The target is a RidA family protein from Bacteroidota.

Target sequence: MSDQINYINPEGLFKSPAFSQAVTVQGKGKTIYIGGQNAADAEAKLVGCDDIGKQTEQAMKNIQLILEACGAGFQHLVKMTIFMVDGQDVMKGFEASQKFLGQSKNPPAVSVVKVAALGRPEYLVEIEGIAFLPE

Starting nanobody, numbered sequentially along the chain: QVQLVESGGGLVQAEGSLRLSCLVSGDLSVNYYLGWYRQAPGKQREFVARIDGGRSPKYADSVRGRFTISKDNSKKTLYLQMGSLQPEDTAVYYCRLELLFAYWGQGTQVTVSS

The two are predicted to dock like this:
Amino acid sequence: MSDQINYINPEGLFKSPAFSQAVTVQGKGKTIYIGGQNAADAEAKLVGCDDIGKQTEQAMKNIQLILEACGAGFQHLVKMTIFMVDGQDVMKGFEASQKFLGQSKNPPAVSVVKVAALGRPEYLVEIEGIAFLPE
Amino acid sequence: QVQLVESGGGLVQAEGSLRLSCLVSGDLSVNYYLGWYRQAPGKQREFVARIDGGRSPKYADSVRGRFTISKDNSKKTLYLQMGSLQPEDTAVYYCRLELLFAYWGQGTQVTVSS
């Protein structure tokens, strides 16, 4: 792992395999800002109607494609923000995302936010992120 | 839904031993951290021991060498083997699962008489 990326989990804060409390990035590299991804496939069709798990899976597939286009992978994620429609089971969404993120000992910083609605009424989840690809 | 059920508490004399169990129920397909916390009357809840995903267990200084944390993945059960118990170990002991949130059991009472 590059010395340019450090995962910060202070002793006095909650510890979890699902997120780091902070991630620091310094030095030369490419910072990748990943726009919000919903459960729309390449043809803009919804994948996983009424299914937070399937929608999360599709949103993560979209992020994977974006990372690959930038020459990066999920190990380069330093921040994720997940917007989820209120009433949805956060754990089911989380479990679906772990198929992509794996059980890394160095997870990104993560925010999960409940919202009333997303850009289309059938969207249950939106995921955005920041990645860093060291030189 | 994830639920945690502690058992094994009770009354024991000083220098005695107890083994606490925590059954993790629910359908989780991902790894999580498990630990024990305790709360004595009138005190804040405090850390006792934790298993951090394949790393060596961690212990509060006050219990190091006397308590042993372990888990049986096939039974989805976390254990706390408590030895050389002292009256200061009297508390409600809580199992904690750490993932997106902290999930707590209802606790099991341990009372150590002198």

All structures and binding outcomes that follow are computed by a model, and none has been measured.

The first mutant, Asp27Arg+Ser29Tyr, has a lower predicted affinity than the starting design. Both original residues lie in CDR1 and only graze Glu95, on a target helix. Arginine might seem a natural partner for that carboxylate, but the mutant cannot be placed reliably on the target, and the contacts do not explain why.

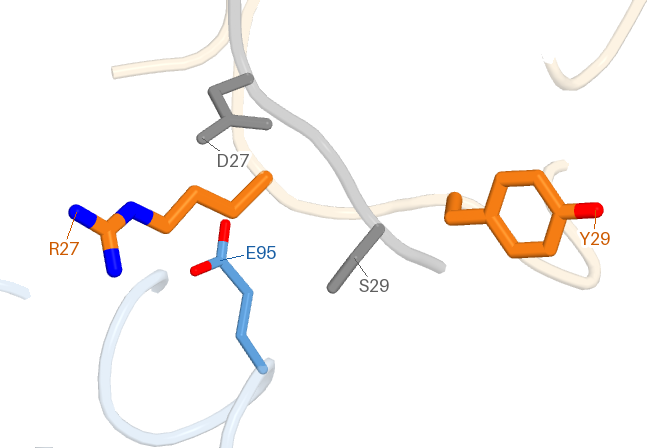
Asp27Arg+Ser29Tyr near target Glu95, with old side chains in gray, new ones in orange and target residues in blue. Each close-up shows one of several predicted models, with close polar atoms joined by dashes; some don't hold up in repeat predictions, and the text doesn't count them.

Leu99His, in CDR3, leaves predicted affinity about the same, and the starting design remains the incumbent. The leucine makes a backbone hydrogen bond to target Ser16 and rests against Met91 and Phe94 of the helix. Histidine keeps the bond and the Met91 contact but loses Phe94. Elsewhere, binder Asn31 loses its bond to target Gln103, and binder Asp27 approaches the like-charged Glu95.

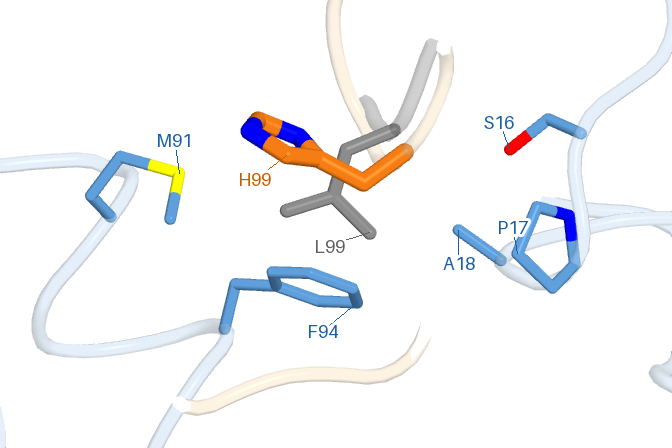
Leu99His with target Ser16, Met91 and Phe94.

With Leu99Gln, predicted affinity is lower. The model finds no dependable binding arrangement to replace the leucine's. A flexible amide probably suits the greasy surface of target Met91 and Phe94 poorly, whereas histidine, though also polar, can offer it a flat ring.

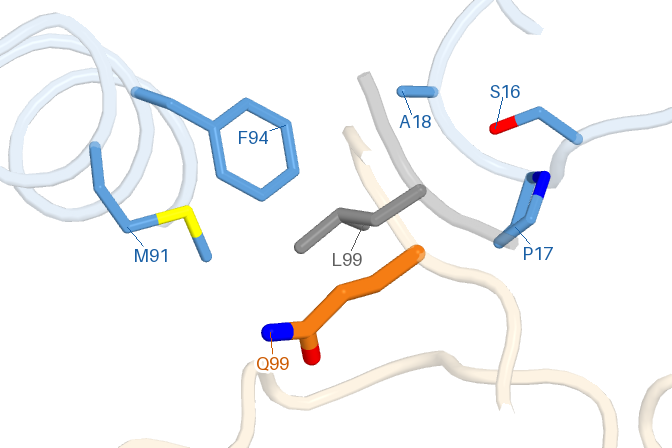
Leu99Gln with target Ser16, Met91 and Phe94.

Asn31Pro raises predicted affinity and becomes the incumbent. This CDR1 asparagine lay against target Gln103 and shared a backbone hydrogen bond with it, while proline merely brushes target Pro17. The gains appear at neighbouring binder residues: Asp27 now meets Glu95 and forms a backbone hydrogen bond with it, and Tyr32 reaches Met91. Binder Arg96 and Leu100 lose touch with target Phe14 and Phe94, respectively. Proline restricts the backbone, so it may hold CDR1 in a shape that fits the helix better.

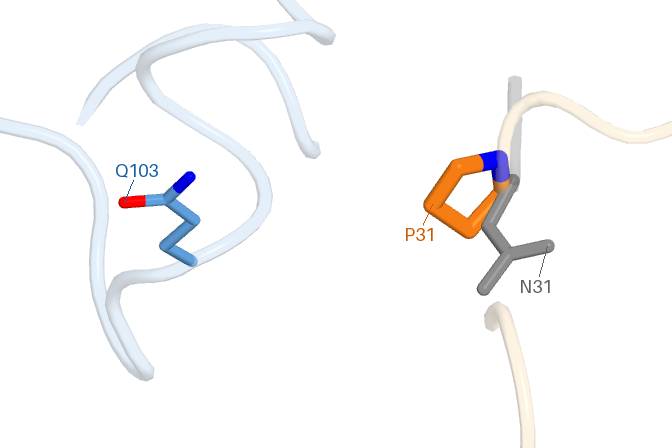
Asn31Pro with target Gln103.

Predicted affinity is essentially unchanged by Leu99Phe, which is not retained. The ring preserves the backbone bond to target Ser16 and the contacts with Ala18 and Phe94, and exchanges Met91 for Val90. Binder Leu100 meanwhile loses Val90, so hydrophobic contact seems to be redistributed without being increased.

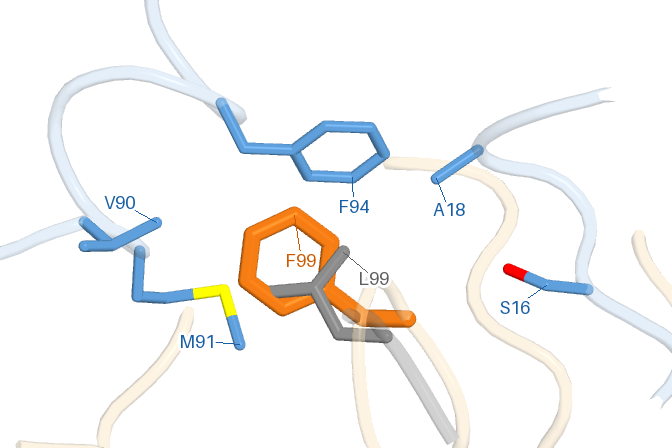
Leu99Phe with target Ser16, Ala18, Val90, Met91 and Phe94.

Tyr33Gly gives a higher predicted affinity and is carried forward alongside Pro31. The CDR1 tyrosine leaned on Lys15, Ser16 and Pro17 of a target loop. Glycine has only a faint contact with Pro17, and binder Leu100 also loses target Phe19. Lost contacts cannot themselves account for the gain, but the bulky ring may have crowded the target loop, or glycine may let the binder's backbone relax.

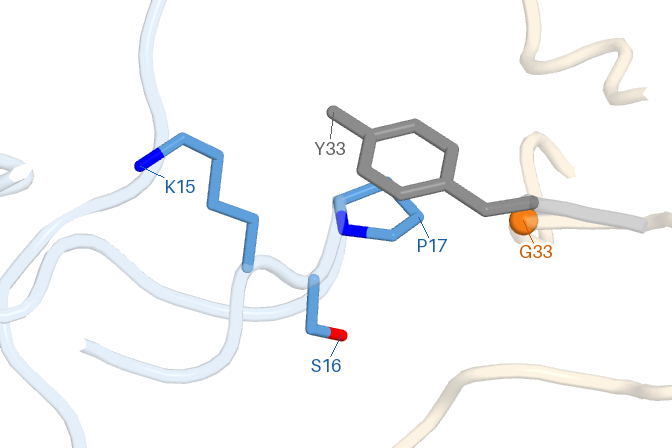
Tyr33Gly with target Lys15, Ser16 and Pro17.

Leu99Met makes no appreciable difference to predicted affinity, and the incumbent stands. Methionine retains the backbone bond to target Ser16 and the contact with Phe94, and adds Met91, while binder Leu100 loses Val90. A long, flexible hydrophobic chain appears to be an even trade for leucine.

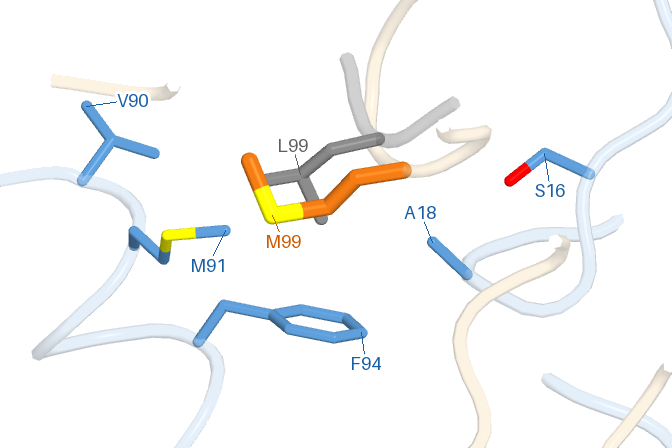
Leu99Met with target Ser16, Val90, Met91 and Phe94.

For Asp27Gly+Leu99Val, predicted affinity is far lower. The substitutions alter two attachment points at once, binder Asp27 at target Glu95 and binder Leu99 at Ser16 and Phe94, and no trustworthy complex emerges. This mutant alone cannot apportion the loss between them.

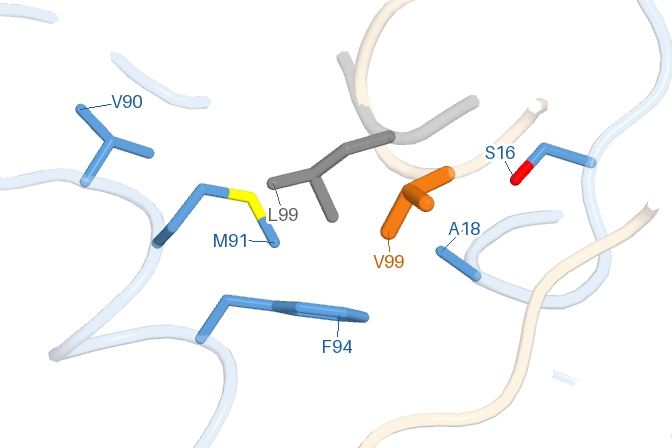
Leu99Val with target Ser16, Met91 and Phe94.

Gly26Met+Leu100Ile+Phe101Thr+Ala102Val also lowers predicted affinity sharply. In the incumbent, Leu100 sits against target Val90 and Val112, whereas Gly26 only skims the helix and Phe101 and Ala102 only skim target Phe14. The mutant's position on the target is uncertain. Three consecutive residues that branch at the β-carbon could distort CDR3, although none of the four substitutions is tested separately.

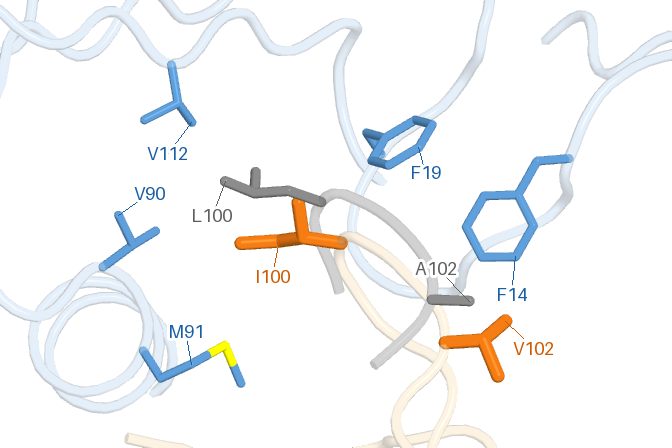
Leu100Ile and Ala102Val with target Phe14, Phe19, Val90 and Val112.

Leu99Val by itself has a much lower predicted affinity than the incumbent. Where leucine engaged target Ser16 and Phe94, the valine mutant again fails to settle convincingly, so Asp27Gly was not needed for the earlier collapse. Valine is hydrophobic, but it is short and branches next to the backbone. It may lack the reach, or the backbone geometry, that leucine, methionine, phenylalanine and histidine allow.

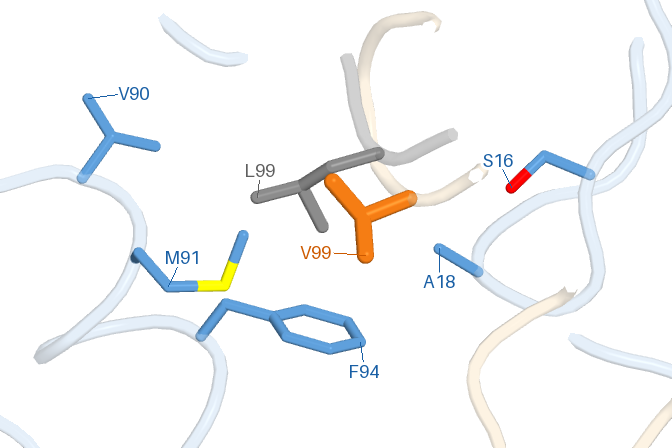
Leu99Val with target Ser16, Ala18, Val90, Met91 and Phe94.

A large fall in predicted affinity follows Gly26Arg+Asp27Glu+Leu97Arg+Glu98Val. Binder Arg26 forms salt bridges with target Asp89 and Glu95, and Val98 adds Ser16 to the existing Phe14 contact. However, Glu27 loses the aspartate's backbone bond to Glu95, and Arg97 has no stable partner where leucine touched Met91. Binder Leu100 gains Phe94, but Tyr32 leaves Met91, Phe94 and Glu95 for target Pro17 and Gln98. The new salt bridges apparently cannot repay this weakened hold on the helix, though no single substitution can be blamed.

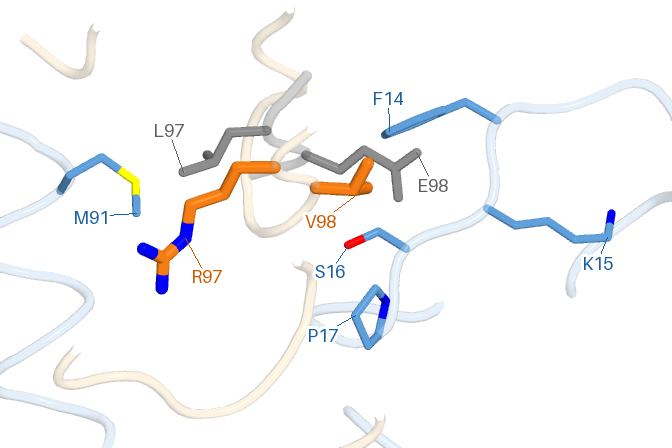
Glu98Val and Leu97Arg with target Phe14, Ser16 and Met91.

Predicted affinity is higher for Glu98Asp+Leu100Met, which becomes the incumbent. In CDR3, the shorter aspartate keeps the glutamate's contact with target Phe14. Methionine gives up Val90, stays on the strand residue Val112 and extends to Phe19 and Val110. Its flexible chain may fit this hydrophobic patch well, but the gain belongs to the pair.

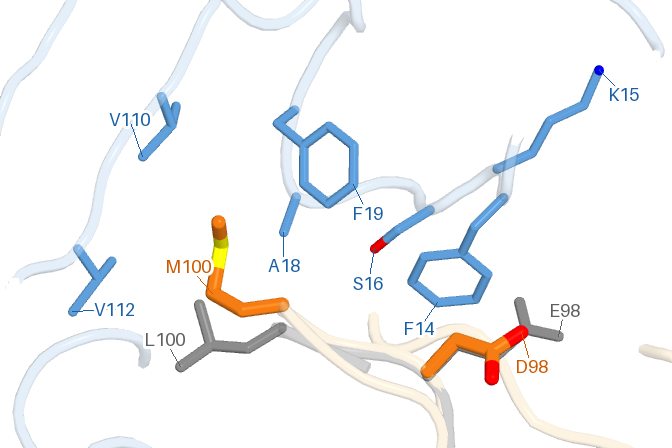
Leu100Met+Glu98Asp with target Phe14, Phe19, Val110 and Val112.

Gly26Gln+Ser29Thr+Gly33Ser+Phe101Tyr has a far lower predicted affinity. Binder Gln26 meets target Met91 and hydrogen-bonds to Glu95, Ser33 presses against Pro17, and Thr29 and Tyr101 contribute as little contact as their predecessors. Binder Leu99 trades Val90 for Ala18 and Met91, Tyr103 gains Met91, and Asp27 no longer lies snugly against Glu95. Restoring a side chain at position 33 could be costly, but these contacts do not explain so large a loss.

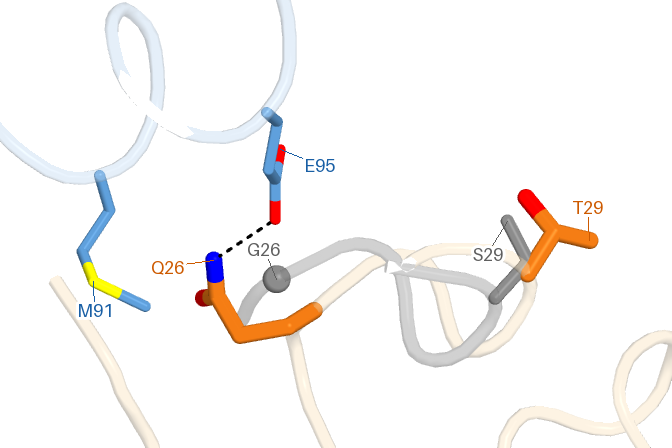
Gly26Gln and Ser29Thr with target Met91 and Glu95.

With Gly26Leu+Leu99Ile, predicted affinity drops steeply. Binder Leu26 gains a firm contact with target Met91, while Asp27 again loses its close fit against Glu95. Isoleucine keeps the Ser16 backbone bond and Phe94, and swaps Val90 for Met91. It shares valine's β-branch, which makes it a suspect, but the larger residue at position 26 could equally be responsible.

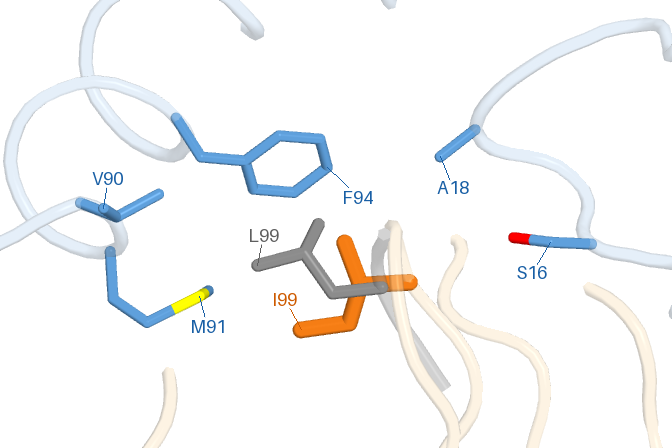
Leu99Ile with target Ser16, Val90, Met91 and Phe94.

Leu99Val, made in the incumbent carrying Asp98 and Met100, lowers predicted affinity, though less severely than before. This time the modelled complex holds together: valine keeps the backbone bond to target Ser16 and touches Phe94, but loses Val90. That fits a side chain too short to span the patch.

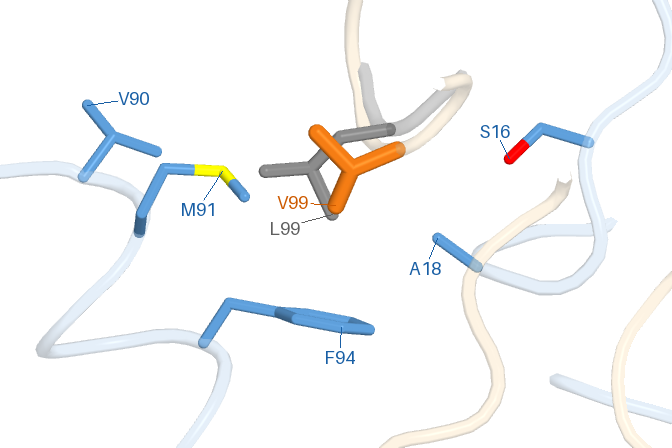
Leu99Val with target Ser16, Val90 and Phe94.

Gly26Pro+Val30Ser+Leu99Phe+Met100Leu has a higher predicted affinity and replaces the incumbent. Binder Pro26 rests on target Met91, and Ser30 keeps Phe94 while giving up the valine's contacts with Glu95 and Gln98. Phe99 retains Ser16, Val90 and Phe94 and adds Ala18 and Met91, and the restored Leu100 holds Phe19 and Val112 without Val110. Elsewhere, binder Pro31 gains Phe94 and Tyr103 gains Met91, while Ala102 loses Phe14 and Asp27 comes near the charge of Glu95. Broader coverage of the helix is a plausible cause, but Leu99Phe was neutral alone in an earlier design, and no one substitution can take the credit.

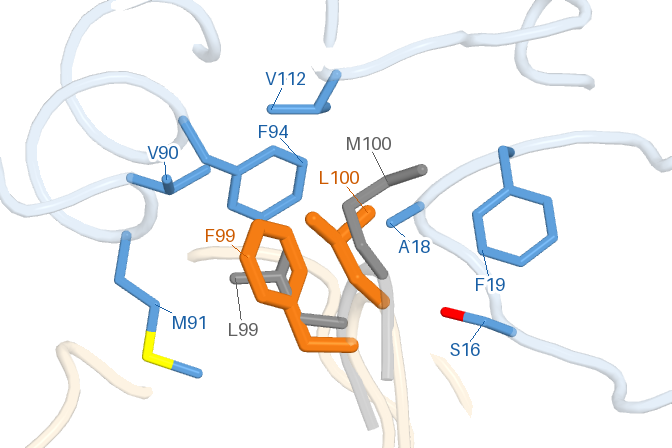
Leu99Phe and Met100Leu with target Ser16, Phe19, Val90, Met91, Phe94 and Val112.

This mutant is the best design overall. It differs from the start by Gly26Pro+Val30Ser+Asn31Pro+Tyr33Gly+Glu98Asp+Leu99Phe, and its predicted affinity is far higher, although the modelled interface is only moderately confident.

Final nanobody: QVQLVESGGGLVQAEGSLRLSCLVSPDLSSPYGLGWYRQAPGKQREFVARIDGGRSPKYADSVRGRFTISKDNSKKTLYLQMGSLQPEDTAVYYCRLDFLFAYWGQGTQVTVSS

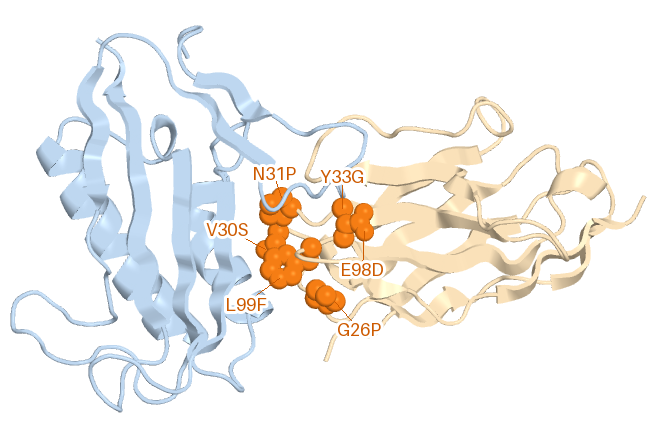
The whole final complex, with the target in pale blue, the binder in pale orange and side chains that differ from the start as orange spheres.

On this target, the predictions favor a binder that covers the exposed hydrophobic face of the helix at Val90, Met91 and Phe94 while holding the loop from Phe14 to Phe19. Binder position 99 bridges the two, with a backbone hydrogen bond to Ser16 and a side chain on the helix. Leucine, methionine and phenylalanine all serve there, and histidine is tolerated. Position 100 suits leucine or methionine against target Phe19 and Val112, and Asp98 lies beside Phe14. In CDR1, the clearest preferences are proline at 31 and glycine at 33, each supported by a single substitution. The best design also keeps Asp27 and Tyr32 hydrogen-bonded to target Glu95, and surrounds Met91 with binder Val2, Pro26, Tyr32 and Tyr103.

The predictions disfavor valine and glutamine at binder position 99, possibly isoleucine as well, and the bulk of tyrosine at 33. Long side chains at 26 and arginines near target Glu95 appear only in combinations with lower predicted affinity, so they warrant caution without being individually excluded. Added hydrogen bonds and salt bridges are no assurance of a predicted gain here, and the shape of the binder's loops seems to matter more.